The target is a YbjN domain-containing protein from Aureispira.

Target sequence: MIIKKISRYFQRIGIDYITDPDRQALSFDVKTPEGEWQCLVLVGNKTKDCTTKMHSGVGLYSTHPMKVPSTLRNQMAIFLMCLNSDRVFGNFELDPDSGDLHFKTYIDFENRSFSEKTVERNLLINISIMEQHLQKITTMINCA

Starting minibinder: SESLLISFLKLHQAVKDFLNAHPDNEEGQAILRRYYELRGMFEALPDEGADAEEARVREQLRQLQERFAALQAAH

All structures and effects on binding described here are computational predictions, not measurements.

## Variant 1: M41Q

M41Q is predicted to be harmless, with no real gain. Neither methionine nor glutamine at this site in the binder's second helix makes steady contact with the target. The starting design remains the baseline.

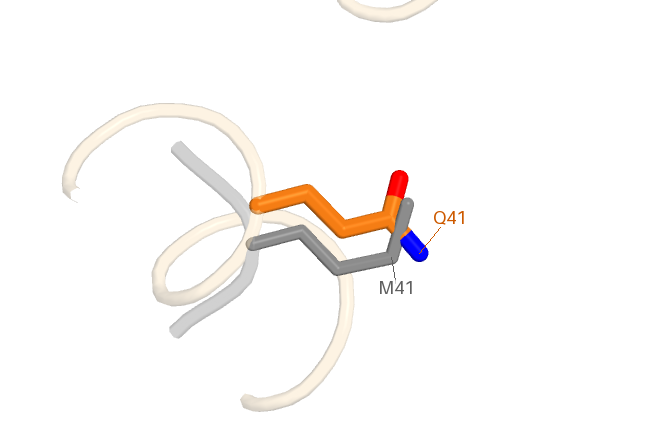
M41Q, with no target residue close enough to draw; close-ups show old side chains gray, new ones orange and target residues blue. The close-ups each come from a single predicted structure, whose polar contacts are dashed; the text follows the consensus of the predictions, so the two can differ.

## Variant 2: F8M

With F8M, predicted affinity decreases. Both side chains reach from the first helix to the target's Leu124, so the contacts alone don't explain the loss, though methionine's flexibility may be a cost.

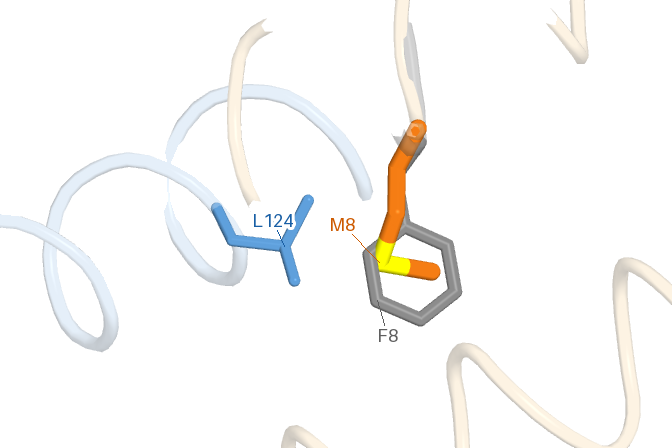
F8M beside the target's Leu124.

## Variant 3: F8L/E54D

F8L/E54D is predicted to stabilize the complex and becomes the baseline. The binder's Leu8 keeps the hydrophobic contact with target Leu124. In the third helix, shortening Glu54 to aspartate gives up a salt bridge to target Arg121 but also withdraws a negative charge from beside target Glu120. Either substitution could be responsible.

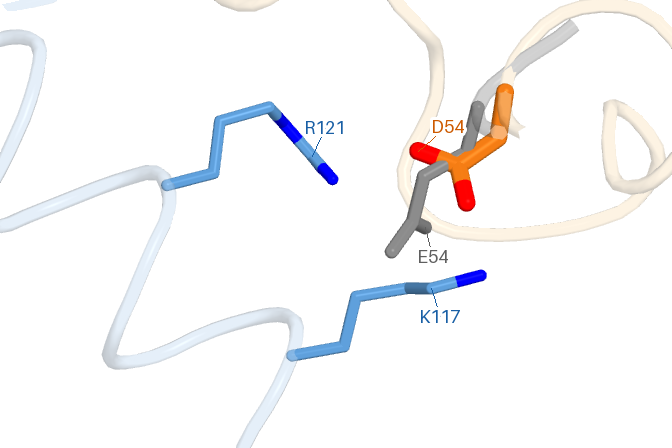
E54D with the target's Lys117 and Arg121.

## Variant 4: K16P/R39E

K16P/R39E is predicted to be very harmful, and no reliable binding pose emerges. The binder's Lys16 and Arg39 had formed salt bridges with target Glu34 and Glu131, respectively. Proline removes one charge and tends to break helices, while glutamate would face a like charge. Either could be enough.

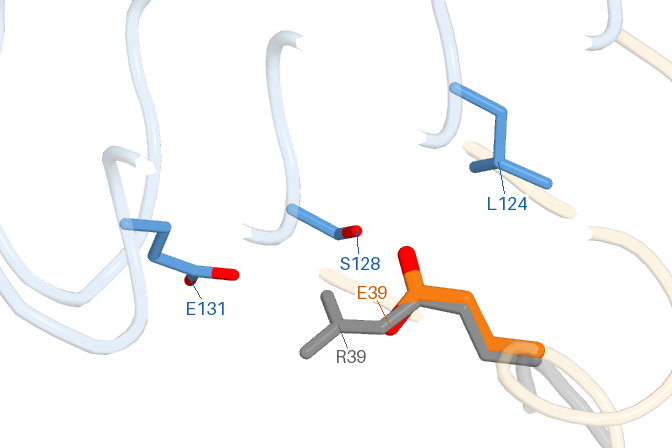
R39E laid onto the earlier pose, with the target's Leu124, Ser128 and Glu131.

## Variant 5: R58K

R58K leaves predicted affinity essentially unchanged, and the baseline stays. The third helix's Arg58 pairs with target Glu120, whereas lysine finds no steady partner, so this salt bridge appears dispensable.

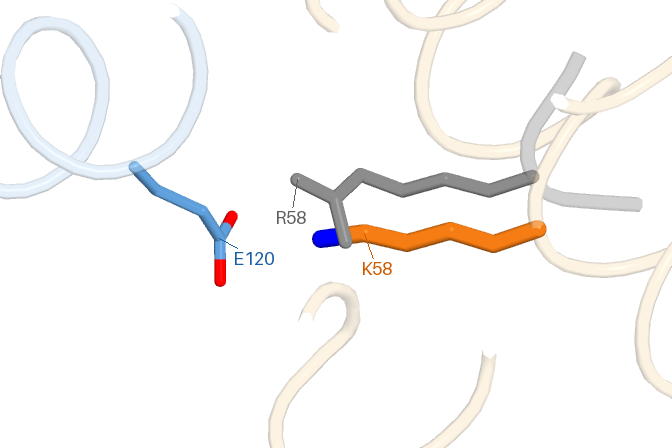
R58K near the target's Glu120.

## Variant 6: E43Y

Predicted affinity decreases sharply with E43Y. Glu43, in the second helix, lies against target Leu124 and Ile125 and hydrogen-bonds to Ser128. Tyrosine keeps these interactions and adds a backbone hydrogen bond with target Arg121. The contacts suggest no penalty, but losing the negative charge may matter.

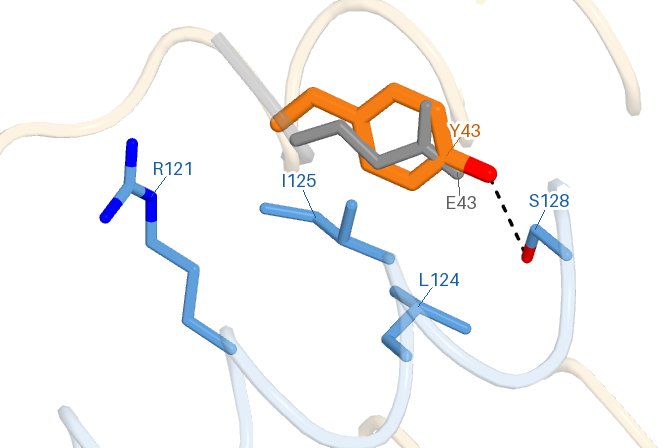
E43Y with the target's Arg121, Leu124, Ile125 and Ser128.

## Variant 7: P46V

P46V is predicted to be helpful and is carried forward. At the end of the second helix, proline had no steady partner, while valine nestles against target Phe89 and Ile125, a plausible hydrophobic gain. The binder's Phe42 also picks up contact with target Leu124 and Ser128, although its Leu8 eases away from Leu124.

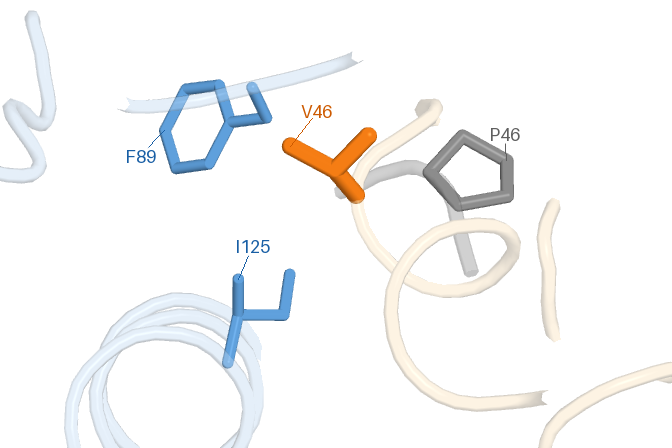
P46V with the target's Phe89 and Ile125, the old binder laid onto the new pose.

## Variant 8: A50S/D54E

A50S/D54E is predicted to destabilize the complex severely. The binder's loop residue Ala50 only grazed target Arg121, and serine makes no lasting contact. Asp54 bridges to Arg121 in the current baseline; glutamate does too, but brings its charge near target Glu120. Repulsion may contribute, though the serine's share is unknown.

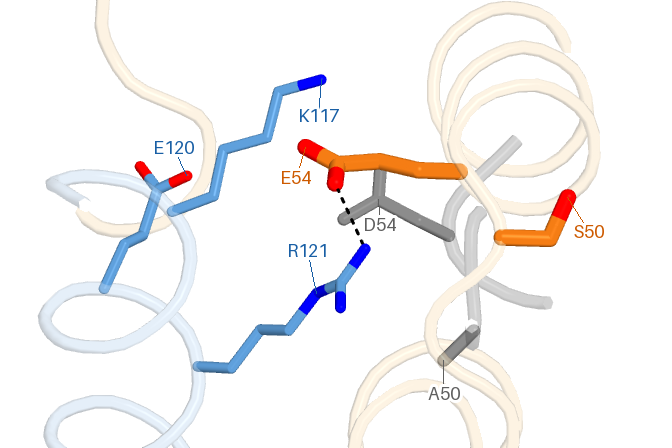
A50S/D54E with the target's Lys117, Glu120 and Arg121.

## Variant 9: D47N

D47N is predicted to be highly harmful, leaving no dependable pose. Asp47, in the loop after the second helix, only brushes target Arg121, so direct contacts explain little. Its charge may complement the nearby target arginines or help shape the loop.

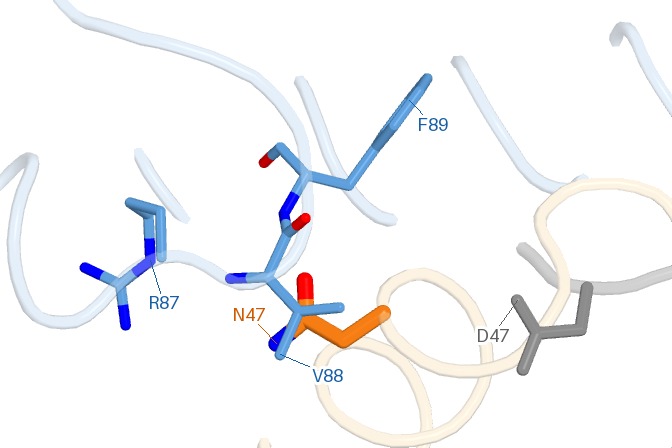
D47N laid onto the earlier pose, with the target's Arg87, Val88 and Phe89.

## Variant 10: E43M

With E43M, predicted affinity decreases. In this baseline, the binder's Glu43 forms a salt bridge with target Arg87 and a hydrogen bond to the backbone of Val88. Methionine trades these for packing along target Leu124, Ile125, Ser128 and Ile129. As with tyrosine, extra packing seems a poor replacement for the carboxylate.

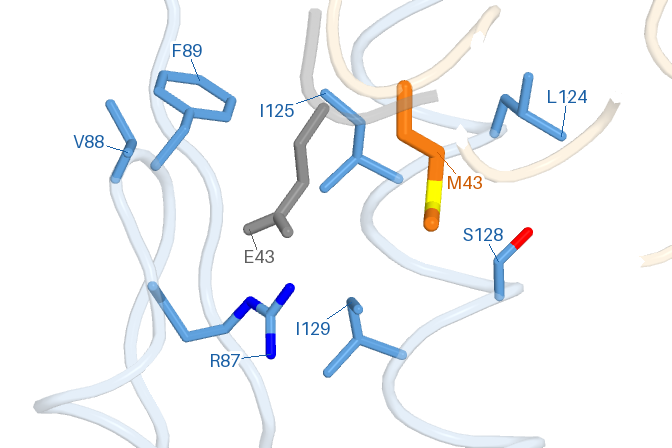
E43M with the target's Arg87, Val88, Leu124, Ile125, Ser128 and Ile129.

## Variant 11: Q13M

Q13M is predicted to destabilize the complex strongly. Glutamine in the first helix rests on target Pro33, and methionine touches both Pro33 and Thr32, which hardly explains the drop. The effect may be indirect, since the binder's Glu43 loses its bonds to target Arg87 and Val88.

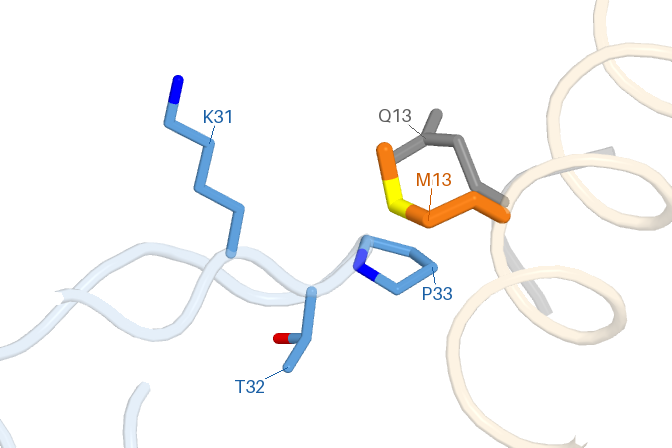
Q13M with the target's Lys31, Thr32 and Pro33.

## Variant 12: L8F

Restoring phenylalanine with L8F brings a large decrease in predicted affinity. The ring engages target Leu124 more fully than leucine does, but the binder's Leu4 loses that contact and its Phe42 leaves target Ser128. Leucine may let the helices settle better, which suggests F8L contributed to the earlier gain.

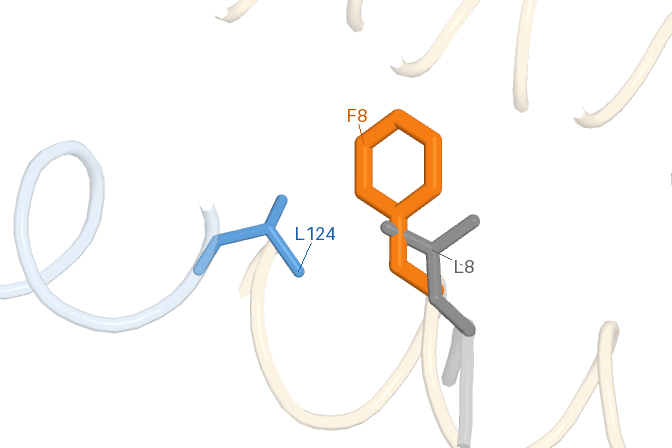
L8F beside the target's Leu124.

## Variant 13: H12S

Predicted affinity increases with H12S, giving a new baseline. Histidine lay on target Pro33 and hydrogen-bonded to Glu131; serine instead bonds to the backbone of target Lys31 and touches Thr32. The smaller side chain seems to let the first helix reseat: the binder's Leu5 gains target Ile13, Ile15 and Glu120, although its Lys16 loses the salt bridge to Glu34.

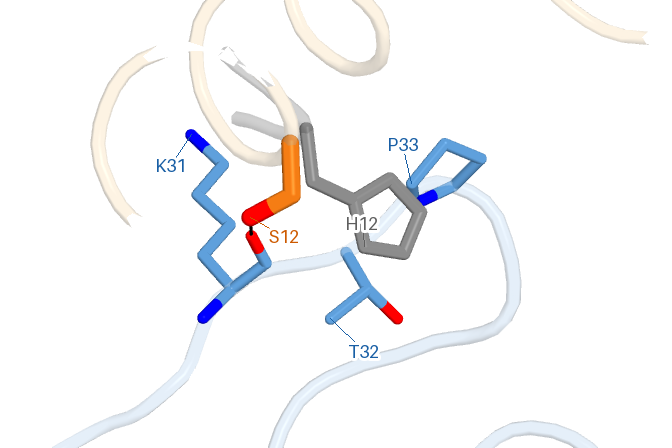
H12S with the target's Lys31, Thr32 and Pro33, the old binder laid onto the new pose.

## Variant 14: F42T/E48D

F42T/E48D is predicted to be very harmful. The binder's Phe42 covered target Leu124 and Ser128, which threonine scarcely reaches. In the following loop, shortening Glu48 to aspartate breaks the salt bridge with target Arg112. Both lose reach, and their costs can't be separated.

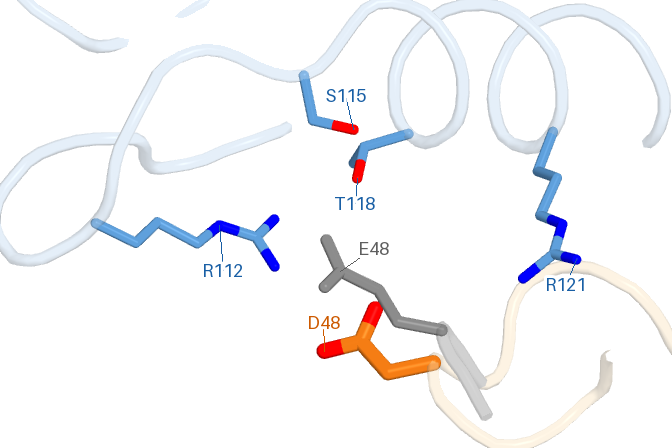
E48D with the target's Arg112, Ser115, Thr118 and Arg121.

## Variant 15: S12H/D54E

The double reversion S12H/D54E is predicted to destabilize the complex. Histidine returns to target Pro33 and Glu131, giving up the Lys31 backbone bond, and the binder's Leu5 loses target Ile13 and Ile15. Both acids at position 54 bridge to target Arg121 and sit near Glu120 here. The result fits the earlier preference for serine, without isolating it.

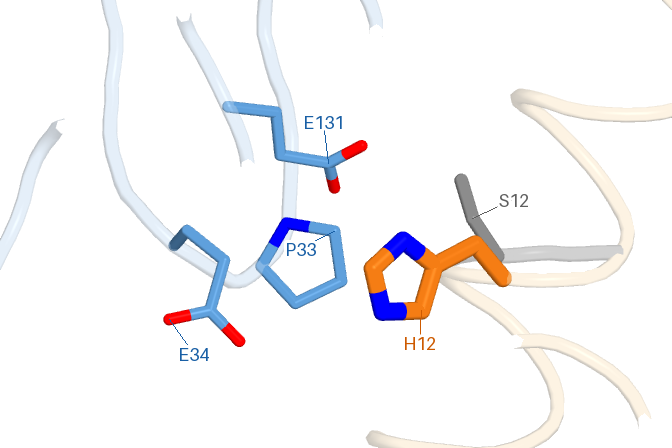
S12H with the target's Pro33, Glu34 and Glu131, the old binder laid onto the new pose.

## Variant 16: S3M/D17E

Predicted affinity decreases steeply with S3M/D17E, and the pose becomes uncertain. Near the binder's N-terminus, Ser3 sat against target Ile13, while Asp17 in the first helix paired with target Lys31. Methionine might crowd its site, or the longer acid might misalign the salt bridge.

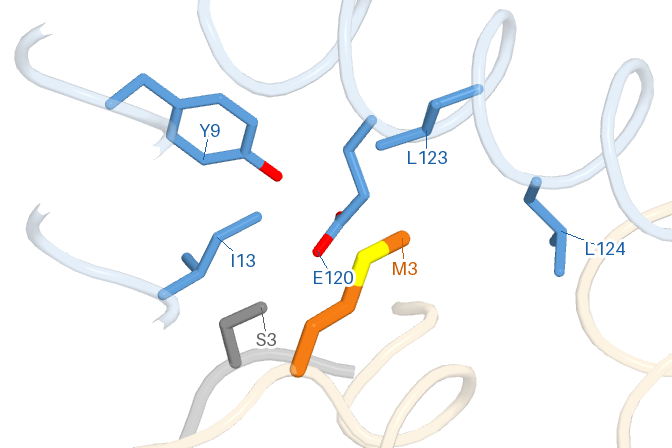
S3M with the target's Tyr9, Ile13, Glu120, Leu123 and Leu124.

## Variant 17: S12Q

S12Q is predicted to be severely harmful, with no convincing pose. Glutamine can hydrogen-bond, but is probably too long for serine's place against the backbone of target Lys31. It may also be unable to copy histidine's alternative fit on target Pro33.

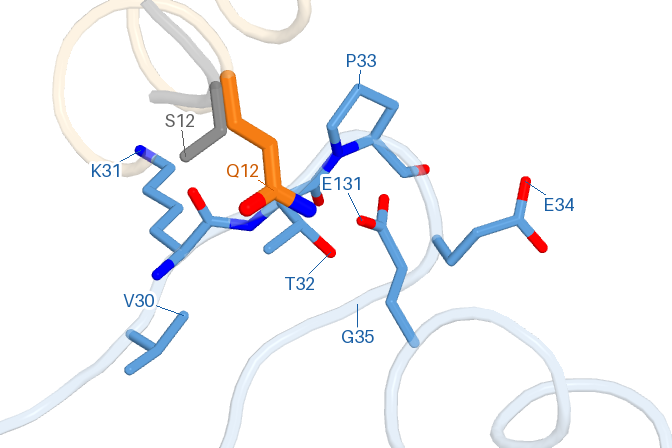
S12Q laid onto the earlier pose, with the target's Lys31, Thr32, Pro33 and Glu131.

## Variant 18: E48W

E48W is predicted to destabilize the complex greatly. The binder's loop loses its salt bridge to target Arg112, and tryptophan finds no steady contact in exchange. A new pairing of binder Asp51 with target Lys117 apparently can't compensate.

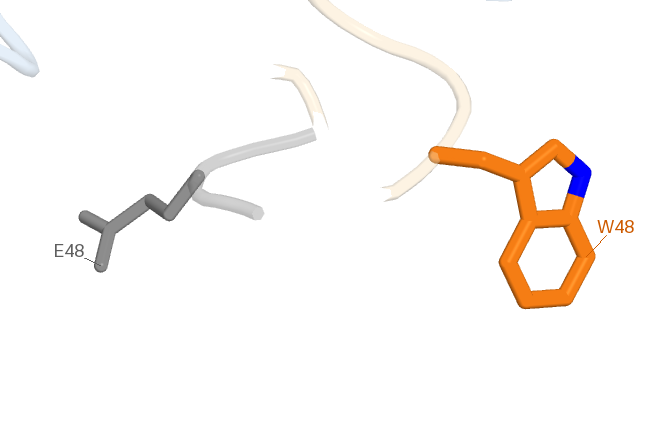
E48W, the old binder laid onto the new pose, with no target residue close enough to draw.

## What the target wants

The best design is variant 13, carrying F8L/H12S/P46V/E54D, with a confidently modelled interface and much higher predicted affinity than the start.

Final sequence: SESLLISLLKLSQAVKDFLNAHPDNEEGQAILRRYYELRGMFEALVDEGADAEDARVREQLRQLQERFAALQAAH

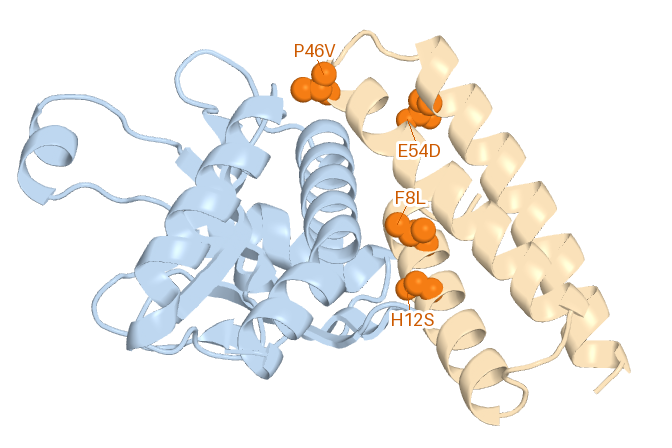
The final complex, target pale blue and binder pale orange, with side chains that differ from the start as orange spheres.

The predictions favor well-fitted hydrophobic side chains along the target's nonpolar surface. The binder's Leu4, Leu8 and Phe42 gather around target Leu124, Val46 meets Phe89 and Ile125, and Leu5, Ile6 and Leu9 cover the patch around Ile15. At binder position 8, leucine is preferred to phenylalanine, and phenylalanine to methionine.

Against the target's Lys31 to Pro33 segment, they favor a small hydrogen-bonding serine at binder position 12, and glutamine over methionine at 13.

They also favor keeping the binder's acids: Glu43 for target Arg87, Glu48 for Arg112, and Asp47 near Arg121. Aspartate at 54 and the positive Lys16 and Arg39 look worth retaining, though none was changed alone. Binder positions 41 and 58 tolerated the substitutions tried.

The main things to avoid, on these predictions, are neutralizing those acids, enlarging Ser12, and adding bulk simply to make more contact.